# Mutating a nanobody against Mlab_1482

The target is the DNA-binding protein Mlab_1482 from *Methanocorpusculum labreanum*: MGDDELAEIRRQRMMQMQQQQMAEQDQIQRQQQMQAQIQSVLMQVMEPEARERLNTIRLTKPEFAASVEQQIVSLAQSGRLRQKITDEQLRQLLTQIVPQKKEFNIRRVG

The starting nanobody is: EVQVVESGGGLVQPGGSLRLSCAASGFTFSDDNNVLAWYRQAPGNQHERVAIIALLGFILYPDSVKGRFTISRDNAKNTGYLQMNSLKSEDTAVYYCARRRVGSGDELGPYYWGQGTQVTVSS

Computed backbone of the complex, before any changes:
């Protein structure tokens, strides 16, 4: 195994590392573009106070906040949002969608 | 007076489909202050929420039915629906359509629901 084979192995490894680094950069850029698009939609369909409440929730429950954000984007894309989401509406929504740990007040009426 | 009537239940084989309907009177479904939900109860179990259209039209499903059940509504007909696909024996239960008015602030109103409709999934 001569010096040419060792040099080729090093070139191949270097090229492989460059390809991995470029792929990681591409993934980061796509994620940043997706996040910017999500935030742009949220700014169009949420009042500032509602966005701040969701940002505060993201600090402690990032997966839950992301789930809410994705549904807001979906609603905006379907054309179902006629006006910006207010902070009051967001608070009421959160009380309805917080995971049910107990089933209280489920009873027949009438 | 508020009334809710569920229909569309029946006997179906595993893998089959059913579409439940929820006719309501005495109130109108809207995106603002009203919630439409489907609950089920099998013998010996507590009620389980299997679908909800919440305020603003948010839709949620528990993992047990996600991808198989689809909740929808037709506001012009004041009617809600639950499309159930790929049914399993575990889905056997009485299904209830429930409506809840969201009160001022964080206060939740009572659910209004009917007698339910039986869904039985067996081979």
């Amino acid at each position: 195994m001569g010096d040419d084979e060792l040099a080729e192995i090093r070139r191949q490894r270097m090229m492989q590392m460059q390809q991995q680094q470029m792929a990681e950069q591409d993934q980061i850029q796509r994620q940043q573009q997706m996040q910017a698009q999500i935030q742009s939609v949220l700014m169009q369909v949420m009042e500032p106070e509602a966005r701040e409440r969701l940002n505060t929730i993201r600090l402690t429950k990032p997966e839950f906040a992301a789930s809410v954000e994705q549904q807001i984007v979906s609603l905006a894309q379907s054309g179902r949002l006629r006006q910006k989401i207010t902070d009051e509406q967001l608070r009421q929504l959160l009380t309805q969608i917080v995971p049910q740990k107990k089933e209280f007040n489920i009873r027949r009426v009438g | 007076e508020v009334q809710v009537v569920e229909s569309g239940g029946g006997l179906v084989q595993p893998g089959g489909s059913l579409r439940l309907s929820c006719a309501a009177s005495g109130f109108t479904f809207s995106d603002d202050n009203n919630v439409l939900a489907w609950y089920r109860q099998a013998p010996g179990n507590q009620h389980e929420r299997v679908a909800i259209i919440a305020l603003l039209g948010f839709i949620l499903y528990p993992d047990s039915v996600k991808g198989r059940f689809t909740i929808s509504r037709d506001n012009a007909k004041n009617t809600g629906y639950l499309q159930m696909n790929s049914l399993k024996s575990e889905d056997t239960a009485v299904y209830y359509c429930a409506r809840r008015r969201v009160g001022s602030g964080d206060e939740l109103g009572p659910y209004y629901w009917g007698q339910g409709t039986q869904v039985t999934v067996s081979s």

The site combines a helical surface with the target's C-terminal tail. The binder's CDR2 loop covers hydrophobic target residues, including Leu75, Ile85, Leu93 and Ile97, and meets the polar Gln71 and Gln96. CDR3 reaches target Arg91 and Gln92 and, with the framework, the tail. Numbering is sequential along each chain and follows no antibody scheme.

All structures and outcomes here are computed, with each predicted complex scored at its interface, and none is measured. Each round mutates the parent, the best design so far.

## CDR2 and CDR3 together

Round 1. What happens with A54S in CDR2 and P110D in CDR3?

Prediction: The pair ranks worse than the parent and is dropped. Binder Ala54 rests against target Gln96, while binder Pro110 only grazes target Arg107. The mutant cannot be placed reliably, so its contacts are unknown. An added hydroxyl may fit poorly, or losing proline may loosen CDR3.

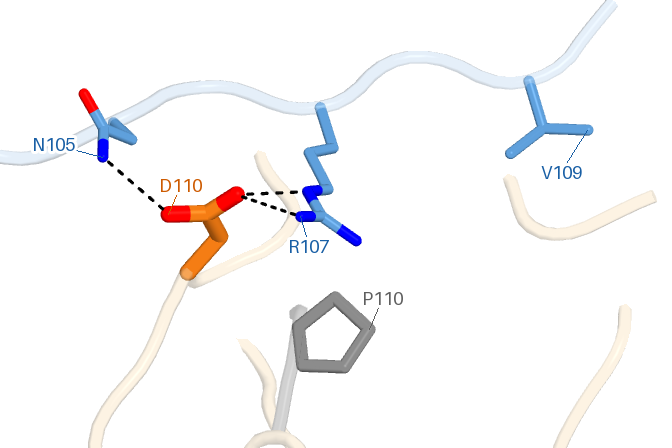
P110D is shown with the old side chain in gray, the new one in orange, and target Asn105, Arg107 and Val109 in blue. Here and below, any dashes link polar atoms that lie close in one sampled model; the description keeps to bonds found in a majority of the models.

Round 2. How does F58W in CDR2 fare with L108N in CDR3?

Prediction: It scores below the parent, which stays. Binder Phe58 lies among target Val68, Gln71, Ile72, Leu75 and Leu93, whereas binder Leu108 makes only glancing contact. No dependable complex emerges for the mutant. Tryptophan may be too large for this patch, though the two mutations cannot be separated.

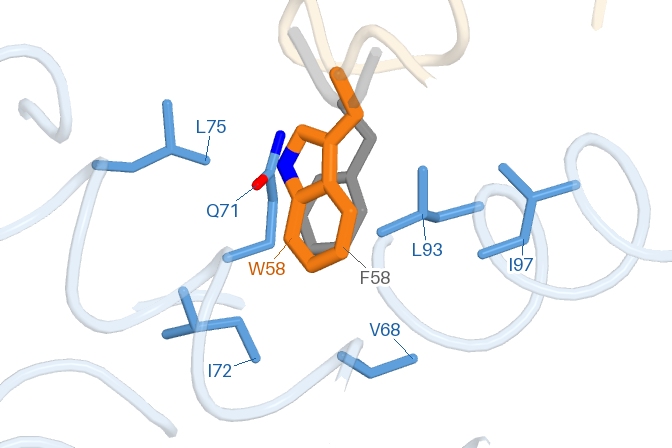
F58W is shown with target Val68, Gln71, Ile72, Leu75, Leu93 and Ile97.

Round 3. What follows from A54L in CDR2 and Y112V in CDR3?

Prediction: Together they are predicted to impair binding, and neither is kept. In the parent, Ala54 meets target Gln96 and Tyr112 meets target Val109. The mutant's placement is uncertain, but leucine could crowd the first contact, and valine could fall short of the second.

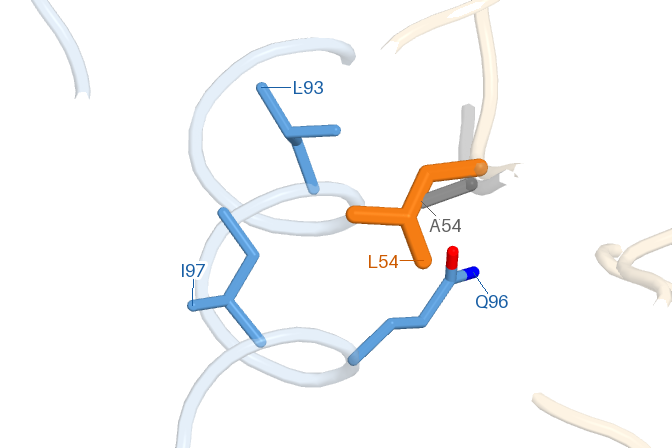
A54L is shown beside target Leu93, Gln96 and Ile97.

Round 4. Where do L60Y in CDR2 and S104P in CDR3 leave the design?

Prediction: It ranks better and becomes the parent. Binder Tyr60 lies against target Ile97, as leucine does, and neither serine nor proline at binder position 104 holds a steady contact. The binder shifts, bringing its Leu108 onto target Gln96. Tyrosine offers a broader surface and proline may stiffen CDR3, but neither can take the credit alone.

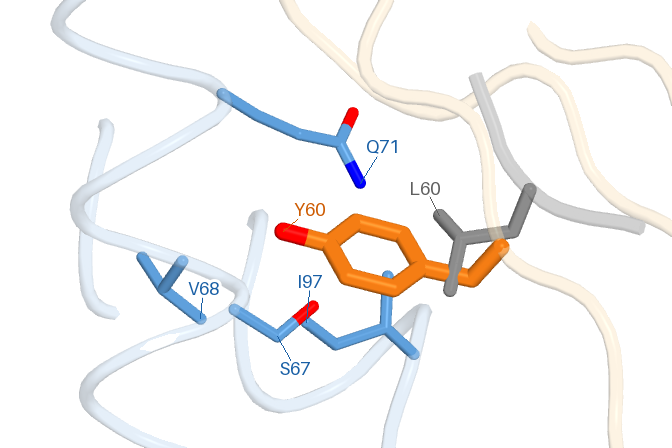
L60Y is shown with target Ser67, Val68, Gln71 and Ile97.

Round 5. What is the effect of Y60Q in CDR2 with D106P in CDR3?

Prediction: The mutant scores about level with the parent and is set aside. Binder Gln60 keeps the contact with target Ile97 and adds a hydrogen bond to Ser67. Binder Asp106 touches target Gln89 and bonds through its backbone to Gln92, while proline only skims that helix. The gains and losses may cancel.

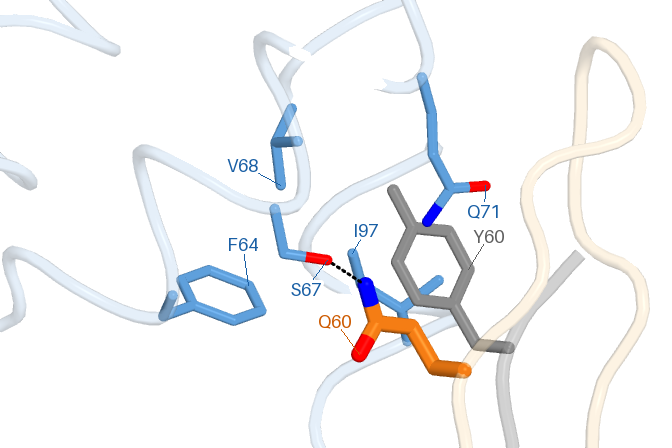
Y60Q is shown with target Phe64, Ser67, Val68, Gln71 and Ile97.

## Along CDR3

Round 6. How do D106T and L108Y compare with the parent?

Prediction: They rank about the same, and the parent stays. Binder Thr106 lies against target Glu88 and Gln92 without the old backbone hydrogen bond, and binder Tyr108 loses leucine's contact with target Gln96. In the shifted complex, a new backbone hydrogen bond between binder Tyr111 and target Arg107 may compensate.

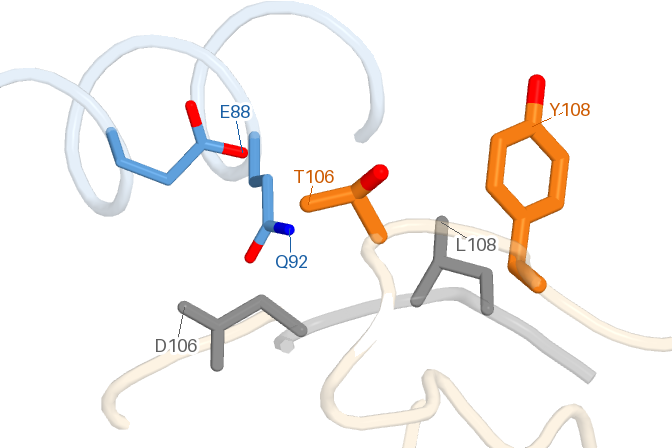
D106T and L108Y are shown with target Glu88 and Gln92, with the old binder overlaid on the new pose.

Round 7. What does the charge reversal E107R do?

Prediction: The score hardly moves, so glutamate stays. Binder Glu107 just brushes target Gln92, and arginine finds no lasting partner. The binder shifts, trading some CDR2 packing for contacts with the target's tail. Charge probably matters little at such a peripheral position.

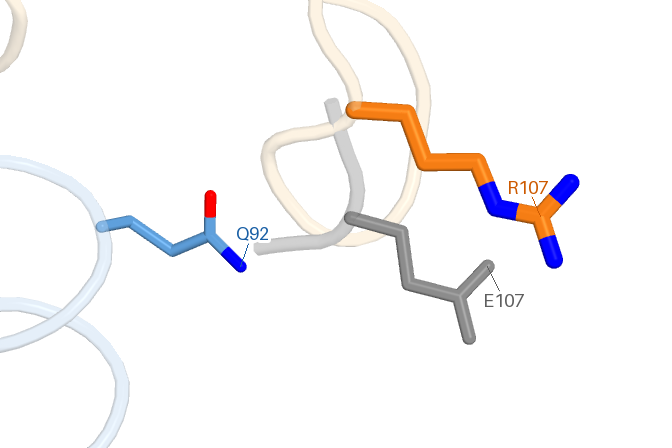
E107R is shown with target Gln92.

Round 8. How does Y111E fare?

Prediction: Predicted binding is essentially unchanged, and the mutation is not kept. Binder Tyr111 grazes target Val109 and Gly110, while its replacement bonds through its backbone to target Arg108. That bond does not require a negative side chain, and it comes with lost packing on target Ile85, Gln89 and Gln96.

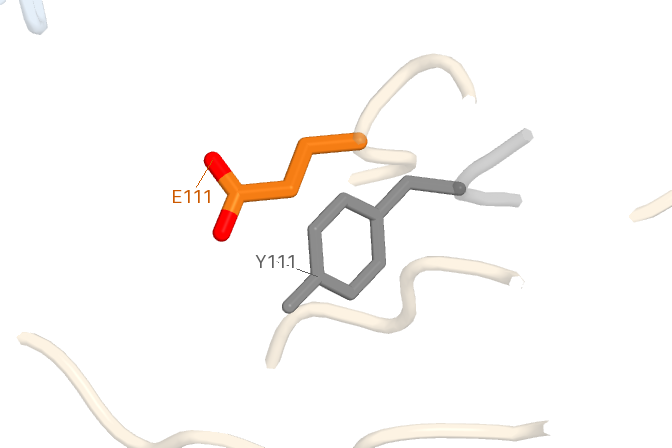
Y111E is shown with no target residue near enough to draw.

## The helical surface and its edges

Round 9. What happens with A54N alone in CDR2?

Prediction: It ranks far worse and is discarded. Binder Ala54 sets just a methyl group against target Gln96, and with asparagine no reliable complex is found. Serine, leucine and asparagine differ in polarity, but all are larger than alanine and all appear in losing designs. This suggests a tight space, although only asparagine is tested alone.

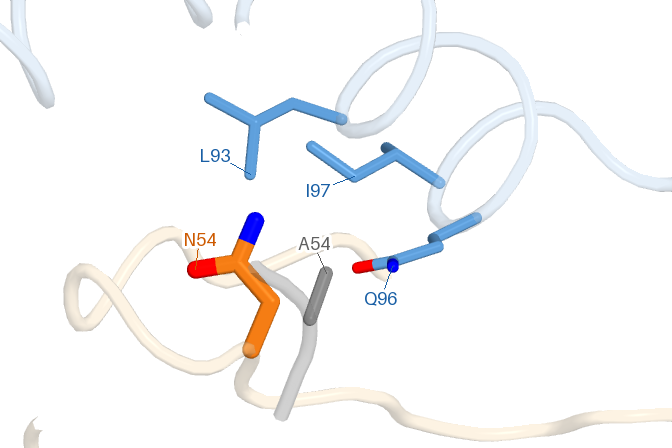
A54N is shown beside target Leu93, Gln96 and Ile97.

Round 10. What comes of L55Q and L56T in CDR2?

Prediction: The pair scores far below the parent, which stays. Both binder leucines touch target Gln89. Leu56 also reaches target Ile85, and the backbone of Leu55 bonds to target Gln96. The mutant has no trustworthy placement. Polar side chains probably cover this surface poorly, since burying them costs hydrogen bonds to water.

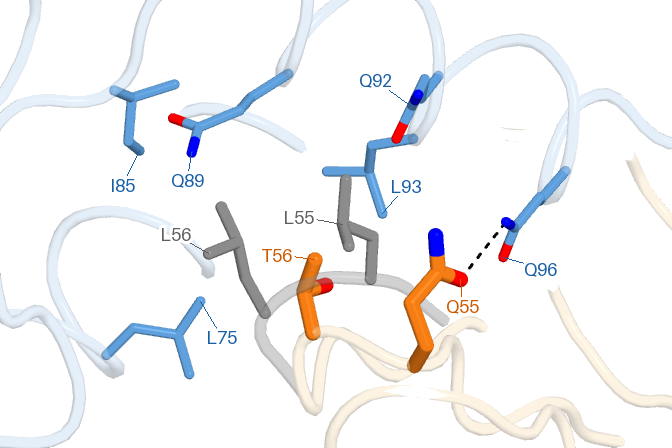
L55Q and L56T are shown with target Leu75, Ile85, Gln89, Gln92, Leu93 and Gln96.

Round 11. How does I59Y in CDR2 do with E107L in CDR3?

Prediction: The design roughly ties with the parent and is not adopted. Binder Tyr59 retains isoleucine's backbone hydrogen bond to target Gln71 and adds packing there, while binder Leu107 has no stable contact. The extra aromatic surface brings no evident net benefit.

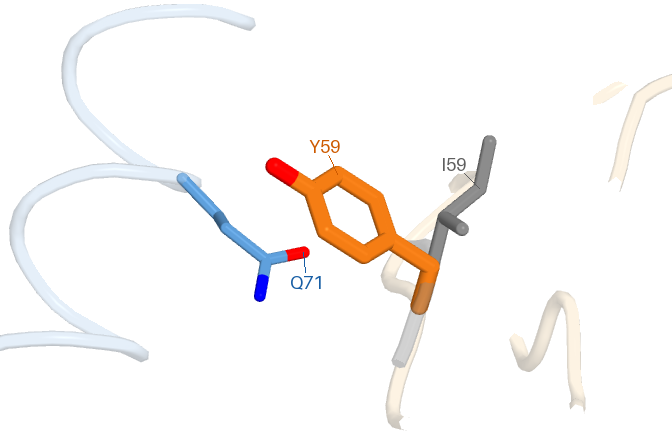
I59Y is shown with target Gln71.

Round 12. What about I59T at the same CDR2 position?

Prediction: This mutant is superior by the score and becomes the parent. Binder Thr59 makes the same backbone hydrogen bond to target Gln71. As the complex shifts, several contacts disappear, including the bond from binder Arg49 to the backbone of target Gln96, and binder Asp63 approaches the like-charged target Glu63. These contacts do not explain the gain.

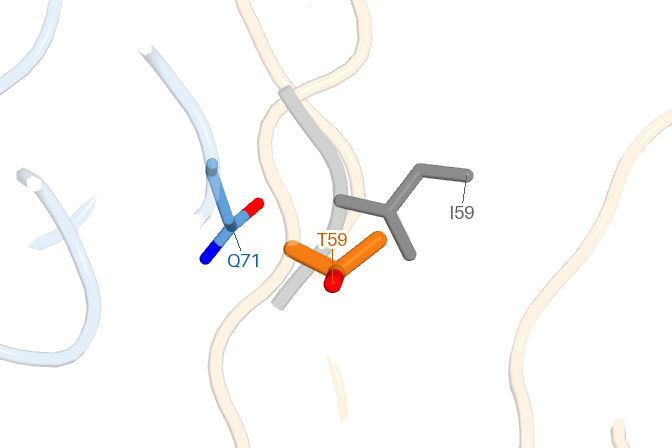
I59T is shown with target Gln71.

Round 13. What do Y60I in CDR2 and Y111M in CDR3 change?

Prediction: The ranking is about even, so the parent stays. Binder Ile60 covers target Phe64 and Ile97 just as tyrosine does, suggesting that a ring is not essential. Methionine at binder position 111 touches target Phe104, where tyrosine touches Glu103.

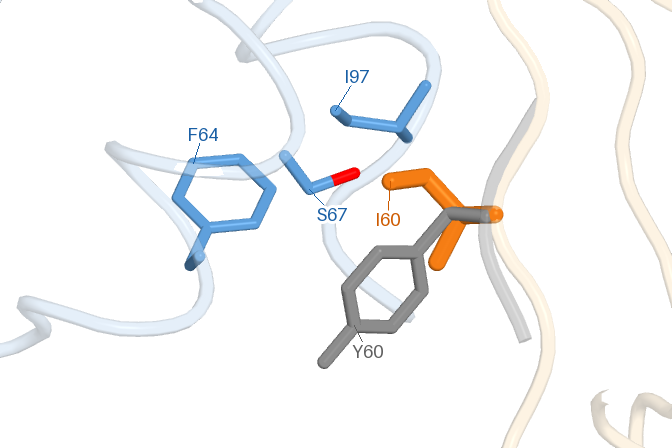
Y60I is shown with target Phe64, Ser67 and Ile97.

Round 14. How does E107R in CDR3 fare in the present parent?

Prediction: Again it scores about the same and is left out. Neither side chain holds on to the target. The shifted binder regains its Arg49 bond to target Gln96 and separates the like charges, yet even these appealing changes leave it no better ranked.

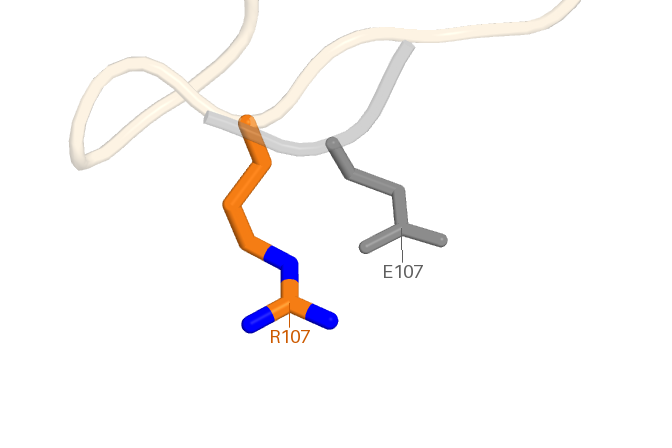
E107R is shown without target residues, as none is close enough.

Round 15. What results from L56F and F58I in CDR2?

Prediction: The pair is predicted to improve binding and is kept. In the parent, Leu56 touches target Leu75, while its replacement Phe56 reaches target Ile85 and Gln89. Binder Ile58 keeps phenylalanine's contacts with target Gln71, Leu75 and Leu93 but gives up Val68 and Ile72. Binder Thr59 gains a side-chain hydrogen bond to target Gln71. Moving the aromatic bulk may seat the loop better, though neither mutation is tested alone.

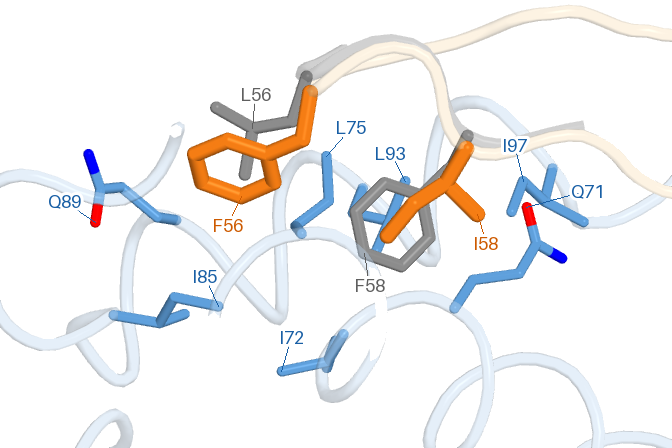
L56F and F58I are shown with target Gln71, Ile72, Leu75, Ile85, Gln89, Leu93 and Ile97.

## The whole interface

The best design carries L56F, F58I, I59T, L60Y and S104P: EVQVVESGGGLVQPGGSLRLSCAASGFTFSDDNNVLAWYRQAPGNQHERVAIIALFGITYYPDSVKGRFTISRDNAKNTGYLQMNSLKSEDTAVYYCARRRVGPGDELGPYYWGQGTQVTVSS

It ranks far better than the start, and its interface is predicted with moderate confidence.

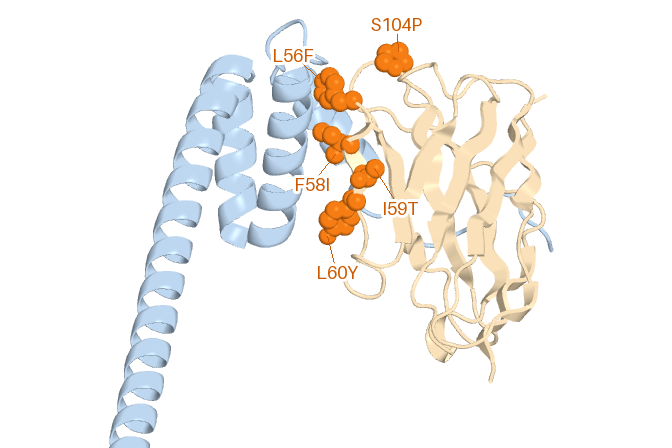
The final complex shows the target in pale blue, the binder in pale orange and the mutated side chains as orange spheres.

The predictions favor a binder whose CDR2 lays hydrophobic side chains over the helical surface. Binder Leu55, Phe56 and Ile58 together cover target Leu75, Ile85, Gln89 and Leu93. A small alanine is favored at binder position 54, against target Gln96, and threonine at 59, where both backbone and hydroxyl can bond to target Gln71. Binder position 60 covers target Phe64 and Ile97, with tyrosine or isoleucine appearing suitable.

Around this core, binder Val35 and Val102 meet target Gln96, and framework Tyr39, His47 and Trp113 meet target Phe104, though none of these is varied. CDR3 positions 106, 107 and 111 appear tolerant but offer no gain from the mutations tried.

The predictions argue against enlarging binder Ala54, against making positions 55 and 56 polar together and, less certainly, against tryptophan at 58.